# Antibody mutations against an SsgA family regulator

The target was an SsgA family sporulation/cell division regulator from Streptomycetaceae.

Target sequence: MRQSTLALRITYRVSFSFSLRLNCELSYRTDDPLAVTLLIGRTGLRPVRWVFGRDLLAEGMAARCGDGEVVIWPSRADGDGPAHFCLRIGDARTALFEIPAAPVAAWLDGTYAMVPRGTELEGADWNRLLQLAE

Starting antibody Fv, with each chain numbered sequentially: VH: EVQLQQSGPDLVKPGASVKISCKTSGYTFTDYIIHWVKQSHGKSLEWIGGILPLFGDASYNQKFKDKATMTVDKSSSTGYMELRSLTSEDSAVYYCTRSKSAGFDGNVAAYWGQGTLVTVSS VL: DIQMTQTTSSLSASLGDRVTITCSASQGISNVLNWYQQKPDGTVKLLIYYTSNLQSGVPSRFSGSGSGTDYSLTISNLEPEDIATYYCQQGYRSPQTFGGGTKLEIK

Modelled complex:
């Protein structure tokens, strides 16, 4: 099992005039190869954790993508500022995050070097799973 | 019912610090922003900052970034604001407020504490 | 910072009157404008949020309107309990800012 992590500062957009700059961590584990985890408040407190698809993140950074609970789309914070993407979690009471695109893209490339797209289940024990079905 | 009960008035010396408490009840403490507002005598209201107890992170008006520190205690559902290096300009009534939501209405101060008078004198 | 201006600092009116209090912003605030009532004893209540939405428990004689930079609060039938100072607040851009207040007195 291998793990890759990325520490980030992100913006939580609460309302028009209230936002929070939060420290967070993205993580990827080769024993859960389809998913990435976003963790906020990891130090000694009860952290907030979201799990979503690695491919969803990669696709959403290029064009709006997602289902009802997690939606990802590219965005710009300012005209001259670095590129961002937005992450919306939840339905009616959404948490909206603005996340810098460049470090996440580089980190994702690293995760795809560890476990290439479409190979995530090659190490799965299909024979053992089929035996349980008997 | 939602209630915000602030600590009583303080008379303090220049250069000292004061910590104002805002004990909340009647709602889920982590789910709403606590904002702090200053009202100097004969002047308007000024937004100091807001804190979201869920994360414990705060956002400050730049004017107050070096003056105020906001914290929360989740176990007692209480917000705090500490003012440091007090001068006569810090003499004011200070209010805590609860936001209408932690969403798009998060800038709306739906409920207000009774206010805490801080008087800085020698 | 967005400056909020209430040019009328004090206003006198008779019971039963229709009273309008105005508030202007130094730039457009996209209707993200709230109104608060501060009683003489210092208690503060939300009246109107986002220009025209009446907060729960606030009497229907209170209403708000406006757009762009110009906003108003109207009290349609002035009552003795309406003796207070009224503040507008923009929540469109950080830092949130308040108007200077309009003190309402009854003749």
């Amino acid at each position: 099992m291998r793990q890759s992590t990325l520490a980030l500062r992100i913006t939580y957009r609460v309302s028009f005039s209230f936002s929070l700059r939060l420290n967070c961590e993205l993580s990827y584990r080769t024993d859960d190869p389809l998913a990435v985890t976003l963790l906020i408040g990891r130090t000694g407190l009860r952290p907030v954790r979201w799990v979503f698809g690695r491919d969803l993140l990669a696709e959403g950074m290029a064009a709006r993508c997602g289902d009802g609970e997690v939606v990802i789309w590219p965005s710009r914070a300012d005209g001259d500022g670095p590129a961002h993407f937005c992450l919306r979690i939840g339905d009616a009471r959404t948490a909206l995050f603005e996340i810098p695109a460049a470090p996440v893209a580089a980190w994702l490339d690293g995760t795809y070097a560890m476990v290439p797209r479409g190979t995530e289940l090659e190490g799965a024990d299909w024979n053992r799973l089929l035996q349980l079905a008997e | 019912e939602v209630q915000l009960q602030q600590s009583g008035p303080d008379l303090v010396k220049p250069g000292a610090s004061v910590k104002i408490s805002c004990k909340t009840s009647g709602y889920t403490f982590t789910d709403y922003i606590i904002h702090w507002v200053k009202q100097s005598h004969g002047k308007s209201l000024e937004w100091i900052g807001g804190i979201l107890p869920l994360f414990g992170d705060a956002s400050y008006n730049q004017k107050f970034k070096d003056k105020a520190t906001m914290t929360v205690d989740k176990s007692s559902s209480t917000g705090y604001m500490e003012l440091r290096s007090l001068t006569s300009e810090d003499s004011a009534v200070y209010y805590c407020t609860r936001s209408k939501s932690a969403g798009f209405d998060g800038n709306v101060a739906a409920y207000w504490g009774q206010g805490t008078l801080v008087t800085v004198s020698s | 910072d967005i400056q909020m201006t209430q040019t009328t600092s004090s206003l006198s009116a008779s019971l039963g009157d229709r009273v309008t209090i105005t508030c202007s912003a130094s730039q457009g605030i996209s209707n993200v404008l709230n109104w608060y009532q501060q009683k003489p004893d210092g208690t503060v209540k939300l009246l109107i949020y986002y220009t025209s939405n009446l907060q729960s428990g606030v009497p229907s004689r209170f209403s708000g309107s406006g757009s762009g930079t110009d906003y108003s609060l109207t009290i349609s039938n002035l009552e003795p309990e309406d003796i207070a100072t009224y503040y507008c607040q923009q929540g469109y851009r950080s830092p949130q800012t308040f108007g200077g207040g309009t003190k309402l007195e009854i003749k």

No binding measurements enter this account; every structure and effect is predicted.

## Heavy p.Ala102Leu + light p.Gly91Val

If tested, this mutant should come out far behind the incumbent, here the starting design. Heavy Ala102 in CDR-H3 had grazed target Tyr12 and Val14, while the backbone of light Gly91 in CDR-L3 had hydrogen-bonded to target Ser17. The mutant could not be placed reliably on the target, perhaps because either branched side chain crowded a close approach.

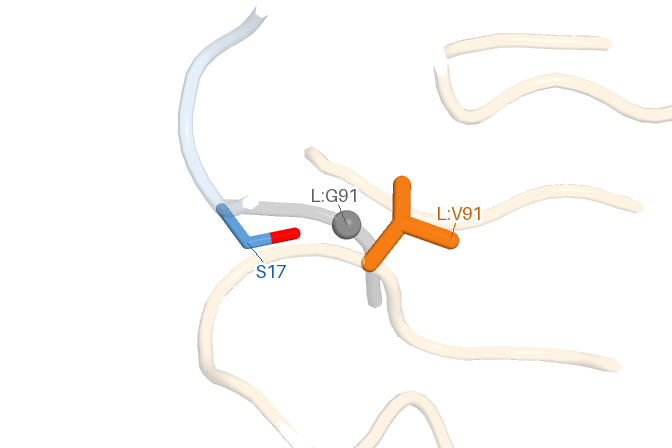
Light p.Gly91Val beside target Ser17, with the old side chain gray, the new one orange and target residues blue. The close-ups each come from a single predicted structure, whose polar contacts are dashed; the discussion ignores those that don't recur across predictions.

## Heavy p.Ile33Trp + p.Gly103Met

Engineered into the incumbent, these mutations greatly loosened predicted binding. Heavy Ile33 in CDR-H1 had rested against target Val14 and Phe18, and heavy Gly103 had skimmed target Val14 and Ser15. No dependable binding mode emerged, and either enlargement may have overfilled the space.

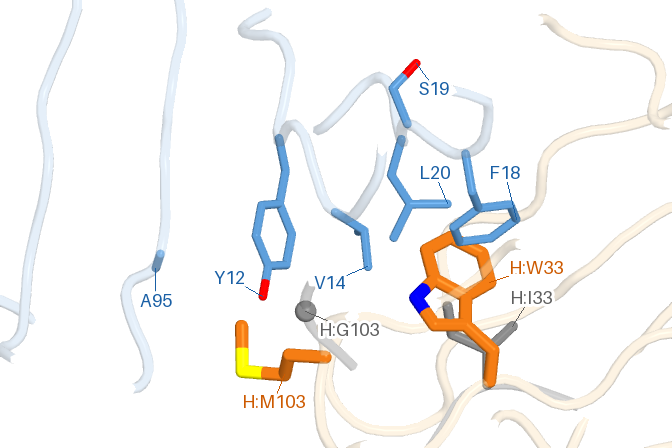
Heavy p.Ile33Trp + p.Gly103Met, overlaid on the incumbent's pose, near target Tyr12, Val14, Phe18 and Leu20.

## Heavy p.His35Arg

The predicted outcome for this mutation, relative to the incumbent, was a large loss. Heavy His35 in CDR-H1 had lain against target Phe18, whereas the arginine mutant had no well-defined placement. A long, charged side chain probably fitted poorly where a compact ring had met the phenylalanine.

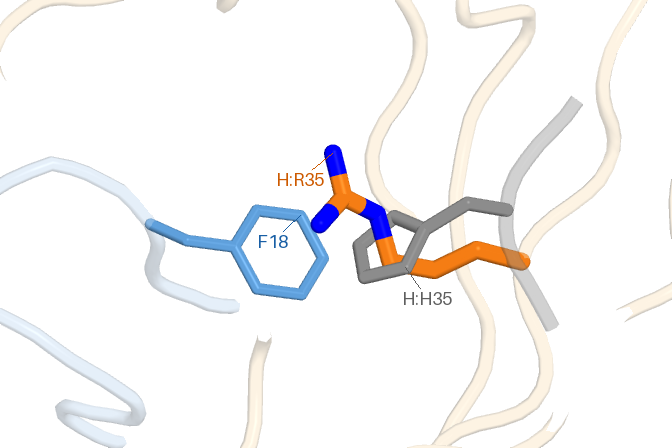
Heavy p.His35Arg beside target Phe18.

## Heavy p.Leu54Phe + light p.Gly91Ala

This pair gave a tighter predicted binder, which became the incumbent. Heavy Leu54 in CDR-H2 had made no lasting contact, but phenylalanine reached target Val48, plausibly burying more nonpolar surface. Light Ala91 kept a hydrogen bond to target Ser17, although the backbone-to-backbone bond disappeared. Position 91 evidently had room for a methyl group, but neither mutation could be credited alone.

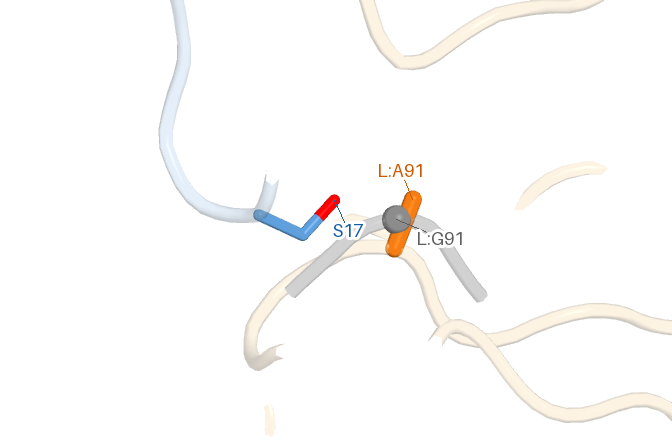
Light p.Gly91Ala beside target Ser17.

## Heavy p.Ile33Phe

In a test, this mutant should fall far behind the incumbent. Heavy Ile33 had touched target Phe18, and with phenylalanine the complex became uncertain. This isolated change, together with the earlier tryptophan, suggested that position 33 lacked room for an aromatic ring.

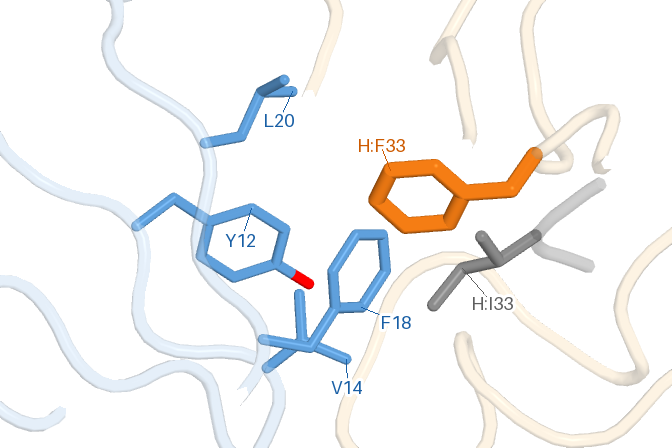
Heavy p.Ile33Phe among target Tyr12, Val14, Phe18 and Leu20.

## Heavy p.Asn107Ser

Introduced into the incumbent, this mutation roughly preserved predicted binding and was not retained. Heavy Asn107 in CDR-H3 had leaned on target Ser15; serine instead hydrogen-bonded to target Ser15 and Ser17. The new bonds may only have offset the lost packing and the cost of shedding water.

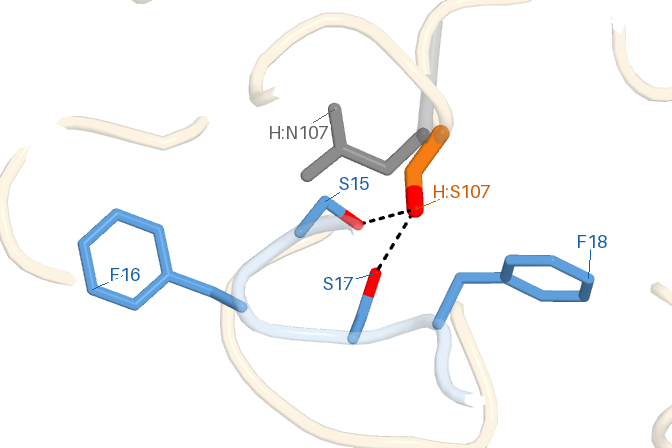
Heavy p.Asn107Ser near target Ser15, Phe16, Ser17 and Phe18.

## Heavy p.Ser59Tyr + light p.Tyr92Asn

Against the incumbent, the computed outcome for this pair was a large loss. Heavy Ser59 in CDR-H2 had touched target Phe18 and hydrogen-bonded to the backbone of target Ser19, while light Tyr92 in CDR-L3 had covered target Phe16. The mutant found no reliable orientation. Crowding at heavy 59 or loss of the ring at light 92 could each have been responsible.

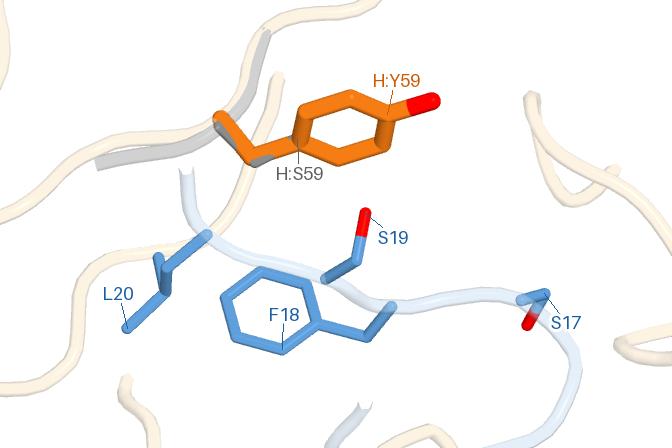
Heavy p.Ser59Tyr, overlaid on the incumbent's pose, near target Ser17, Phe18, Ser19 and Leu20.

## Heavy p.Ala102Asp + light p.Gln96Tyr

These mutations produced a far looser predicted binder than the incumbent. Heavy Ala102 had brushed target Val14 and Arg93, and light Gln96 in CDR-L3 had hydrogen-bonded to target Ser17. With no trustworthy model of the complex, there was no evidence of a salt bridge to that arginine. Charge beside the valine or bulk beside the serine may have interfered.

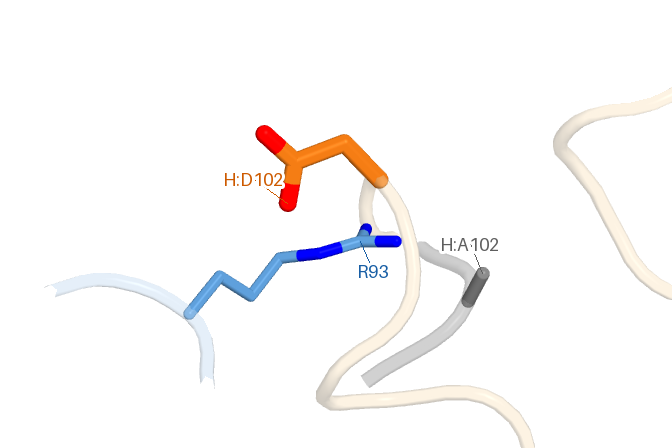
Heavy p.Ala102Asp, overlaid on the incumbent's pose, near target Arg93.

## Heavy p.Asp57Val

If tested, this mutant should finish ahead of the incumbent, which it replaced. Heavy Asp57 in CDR-H2 had contacted target Leu22; valine engaged both target Leu20 and Leu22. Exchanging a carboxylate for a small hydrophobic group probably suited these leucines, since burying a charge is costly. Nearby, heavy Phe54 and Phe55 gained contact with target Arg42, including a hydrogen bond from the Phe54 backbone.

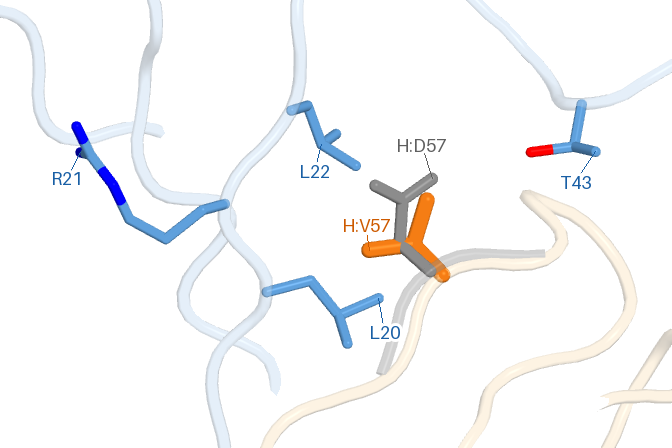
Heavy p.Asp57Val near target Leu20, Arg21, Leu22 and Thr43.

## Heavy p.Gly56Asn + p.Ser59Leu

Built into the incumbent, these CDR-H2 mutations sharply weakened predicted binding. Heavy Asn56, like the glycine, only grazed target Thr43. Heavy Leu59 still met target Phe18 but lacked the hydroxyl that had bonded to the target Ser19 backbone, a plausible source of the loss. Light Ser94 also left target Ser17.

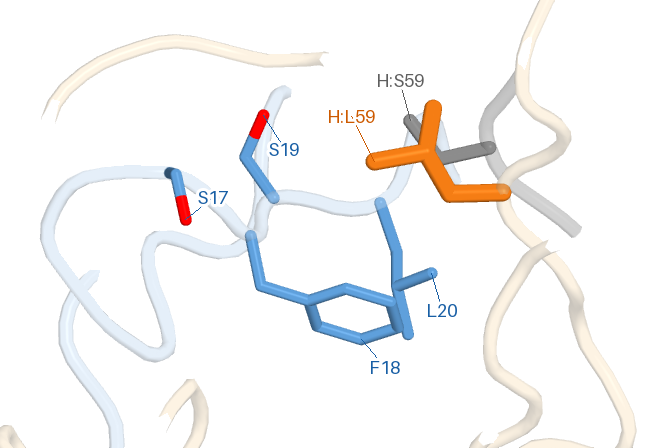
Heavy p.Ser59Leu near target Ser17, Phe18, Ser19 and Leu20.

## Heavy p.Gly56Asn + light p.Arg93His

The predicted outcome for this pair was a wash, and the incumbent stayed. Before and after, heavy 56 only skimmed target Thr43, and light 93 in CDR-L3 only skimmed target Ser17. Hydrogen bonds from heavy Phe54 to target Arg42 and from heavy Asn107 to target Ser17 vanished at no evident cost. Tolerance of Asn56 here pointed toward Leu59 as the preceding mutant's problem.

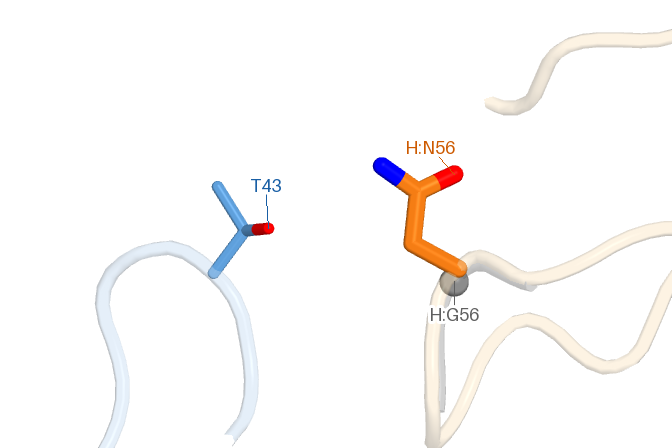
Heavy p.Gly56Asn beside target Thr43.

## Heavy p.Phe55Leu + p.Gly56Ser

This pair yielded a much looser predicted binder than the incumbent. Heavy Phe55 had nestled among target Tyr12, Leu22, Ile40 and Arg42, with a backbone-to-backbone hydrogen bond to target Thr43. Leucine retained only Leu22, and heavy Ser56 made no persistent contact. Heavy Phe54 also lost target Arg42, and heavy framework Lys74 lost target Leu45. The smaller side chain at 55 probably underfilled its site, although the serine may have contributed.

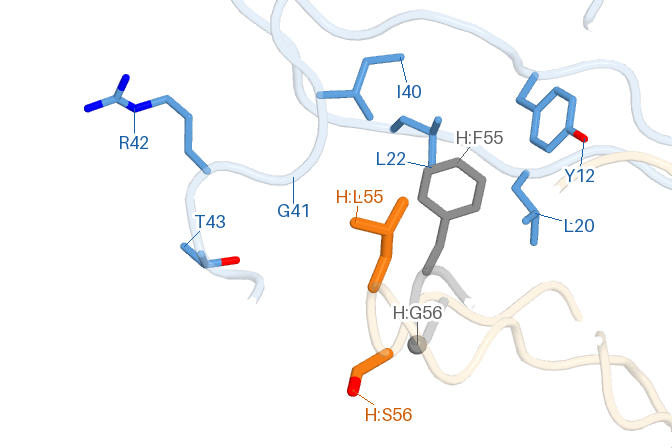
Heavy p.Phe55Leu + p.Gly56Ser near target Tyr12, Leu22, Ile40, Arg42 and Thr43.

## Heavy p.Phe54Arg + p.Phe55Tyr

If assayed, this mutant should trail the incumbent by a wide margin. Heavy Phe54 had engaged target Arg42 and Val48, but arginine merely brushed target Val48 and Trp50. Heavy Tyr55 kept target Tyr12, Leu22 and Ile40 and added Val48, yet lost Arg42 and Thr43. Farther away, heavy Phe104 gained target Ser15, while light Tyr92 lost target Phe16 and heavy Asn107 lost its bond to target Ser17. Both mutations added polarity to a largely hydrophobic patch, which may explain the result.

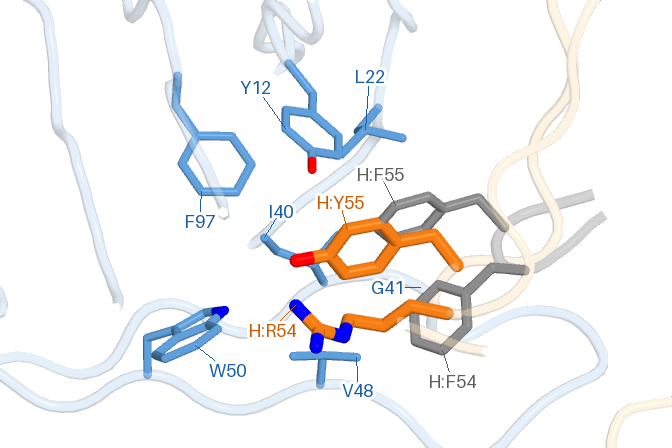
Heavy p.Phe54Arg + p.Phe55Tyr near target Tyr12, Leu22, Ile40, Val48 and Trp50.

## Heavy p.Val57Tyr + p.Phe104Val

Placed in the incumbent, these mutations loosened predicted binding. Heavy Tyr57 kept target Leu22 and hydrogen-bonded to target Asn23, but gave up the valine's contact with target Leu20. Heavy 104 in CDR-H3 stayed marginal to target Val14 and Ser15. Elsewhere, light Tyr50 gained target Phe16, contacts around target Ser17 were reshuffled, and heavy Phe54 lost its bond to target Arg42. Valine may have fitted the leucines better, although the two mutations were not separated.

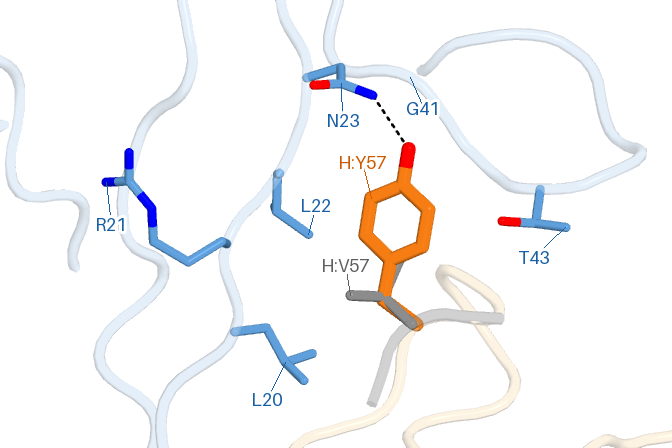
Heavy p.Val57Tyr near target Leu20, Arg21, Leu22 and Asn23.

## Heavy p.Gly56Asp + p.Asn107Asp

Relative to the incumbent, the predicted outcome was a gain, and both mutations were carried forward. Heavy Asn107 had hydrogen-bonded to target Ser17; aspartate bonded to both target Ser15 and Ser17 and sat against Ser15. Heavy Asp56 still only grazed target Thr43. Heavy Phe55 gained target Val48 and light Ala91 recovered its backbone-to-backbone bond with target Ser17, while heavy Phe54 lost its bond to target Arg42. A carboxylate may accept hydrogen bonds here more strongly than asparagine or the earlier serine, but Asp56 could have shared the credit.

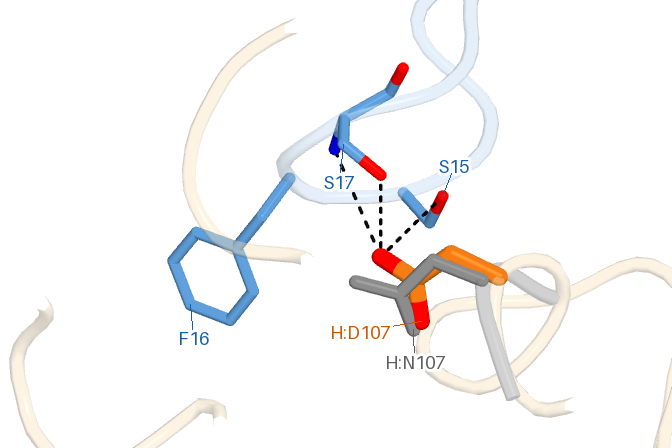
Heavy p.Asn107Asp near target Ser15, Phe16 and Ser17.

## Heavy p.Ala58Leu + light p.Arg93His

This pair made a far looser predicted binder than the incumbent. Heavy 58 in CDR-H2 remained at the fringe of target Leu20, and light 93 at the fringe of target Ser17. Heavy Ile33 gained target Val14 and heavy Leu52 gained target Tyr12, but heavy Ser59 lost its bond to the target Ser19 backbone. Since His93 had been tolerated earlier, Leu58 may have displaced its serine neighbor.

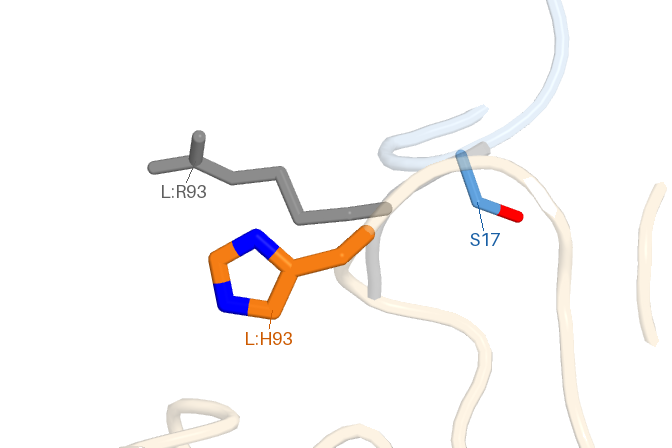
Light p.Arg93His beside target Ser17.

## The final design and what the target favored

The best design carried heavy p.Leu54Phe + p.Gly56Asp + p.Asp57Val + p.Asn107Asp and light p.Gly91Ala. It was predicted to bind far better than the start, with a confidently modelled interface.

Final sequence: VH: EVQLQQSGPDLVKPGASVKISCKTSGYTFTDYIIHWVKQSHGKSLEWIGGILPFFDVASYNQKFKDKATMTVDKSSSTGYMELRSLTSEDSAVYYCTRSKSAGFDGDVAAYWGQGTLVTVSS VL: DIQMTQTTSSLSASLGDRVTITCSASQGISNVLNWYQQKPDGTVKLLIYYTSNLQSGVPSRFSGSGSGTDYSLTISNLEPEDIATYYCQQAYRSPQTFGGGTKLEIK

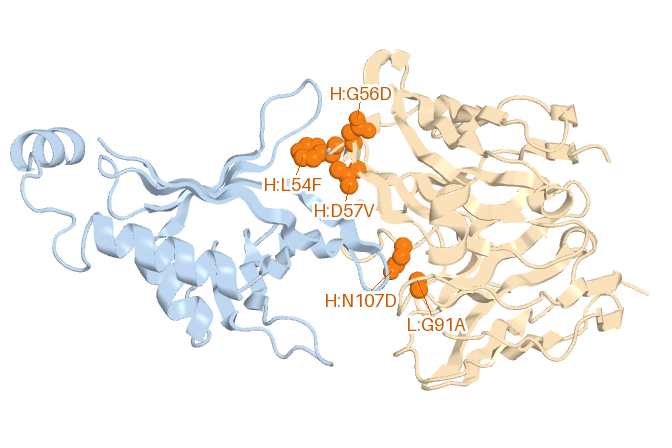
The whole final complex, with the target pale blue, the binder pale orange and side chains that differ from the start as orange spheres.

The predictions favored a hydrophobic CDR-H2: phenylalanine at heavy 54 against target Arg42 and Val48, phenylalanine at heavy 55 among target Tyr12, Leu22, Ile40, Arg42 and Val48, and a compact valine at heavy 57 against target Leu20 and Leu22. Heavy Ile33, His35 and Trp47 surrounded target Phe18, while light Val32 and Tyr92 covered target Phe16.

Along target Ser15, Ser17 and Ser19, the predictions favored small hydrogen-bonding partners: aspartate at heavy 107, an accessible backbone at light 91, and serine at heavy 59. Heavy 56 accepted asparagine or aspartate.

The clearest things to avoid were an aromatic ring at heavy 33 and arginine at heavy 35. On the less direct evidence of paired mutations, the predictions also disfavored added bulk at heavy 58, 59 or 102, valine at light 91, and replacement of either CDR-H2 phenylalanine.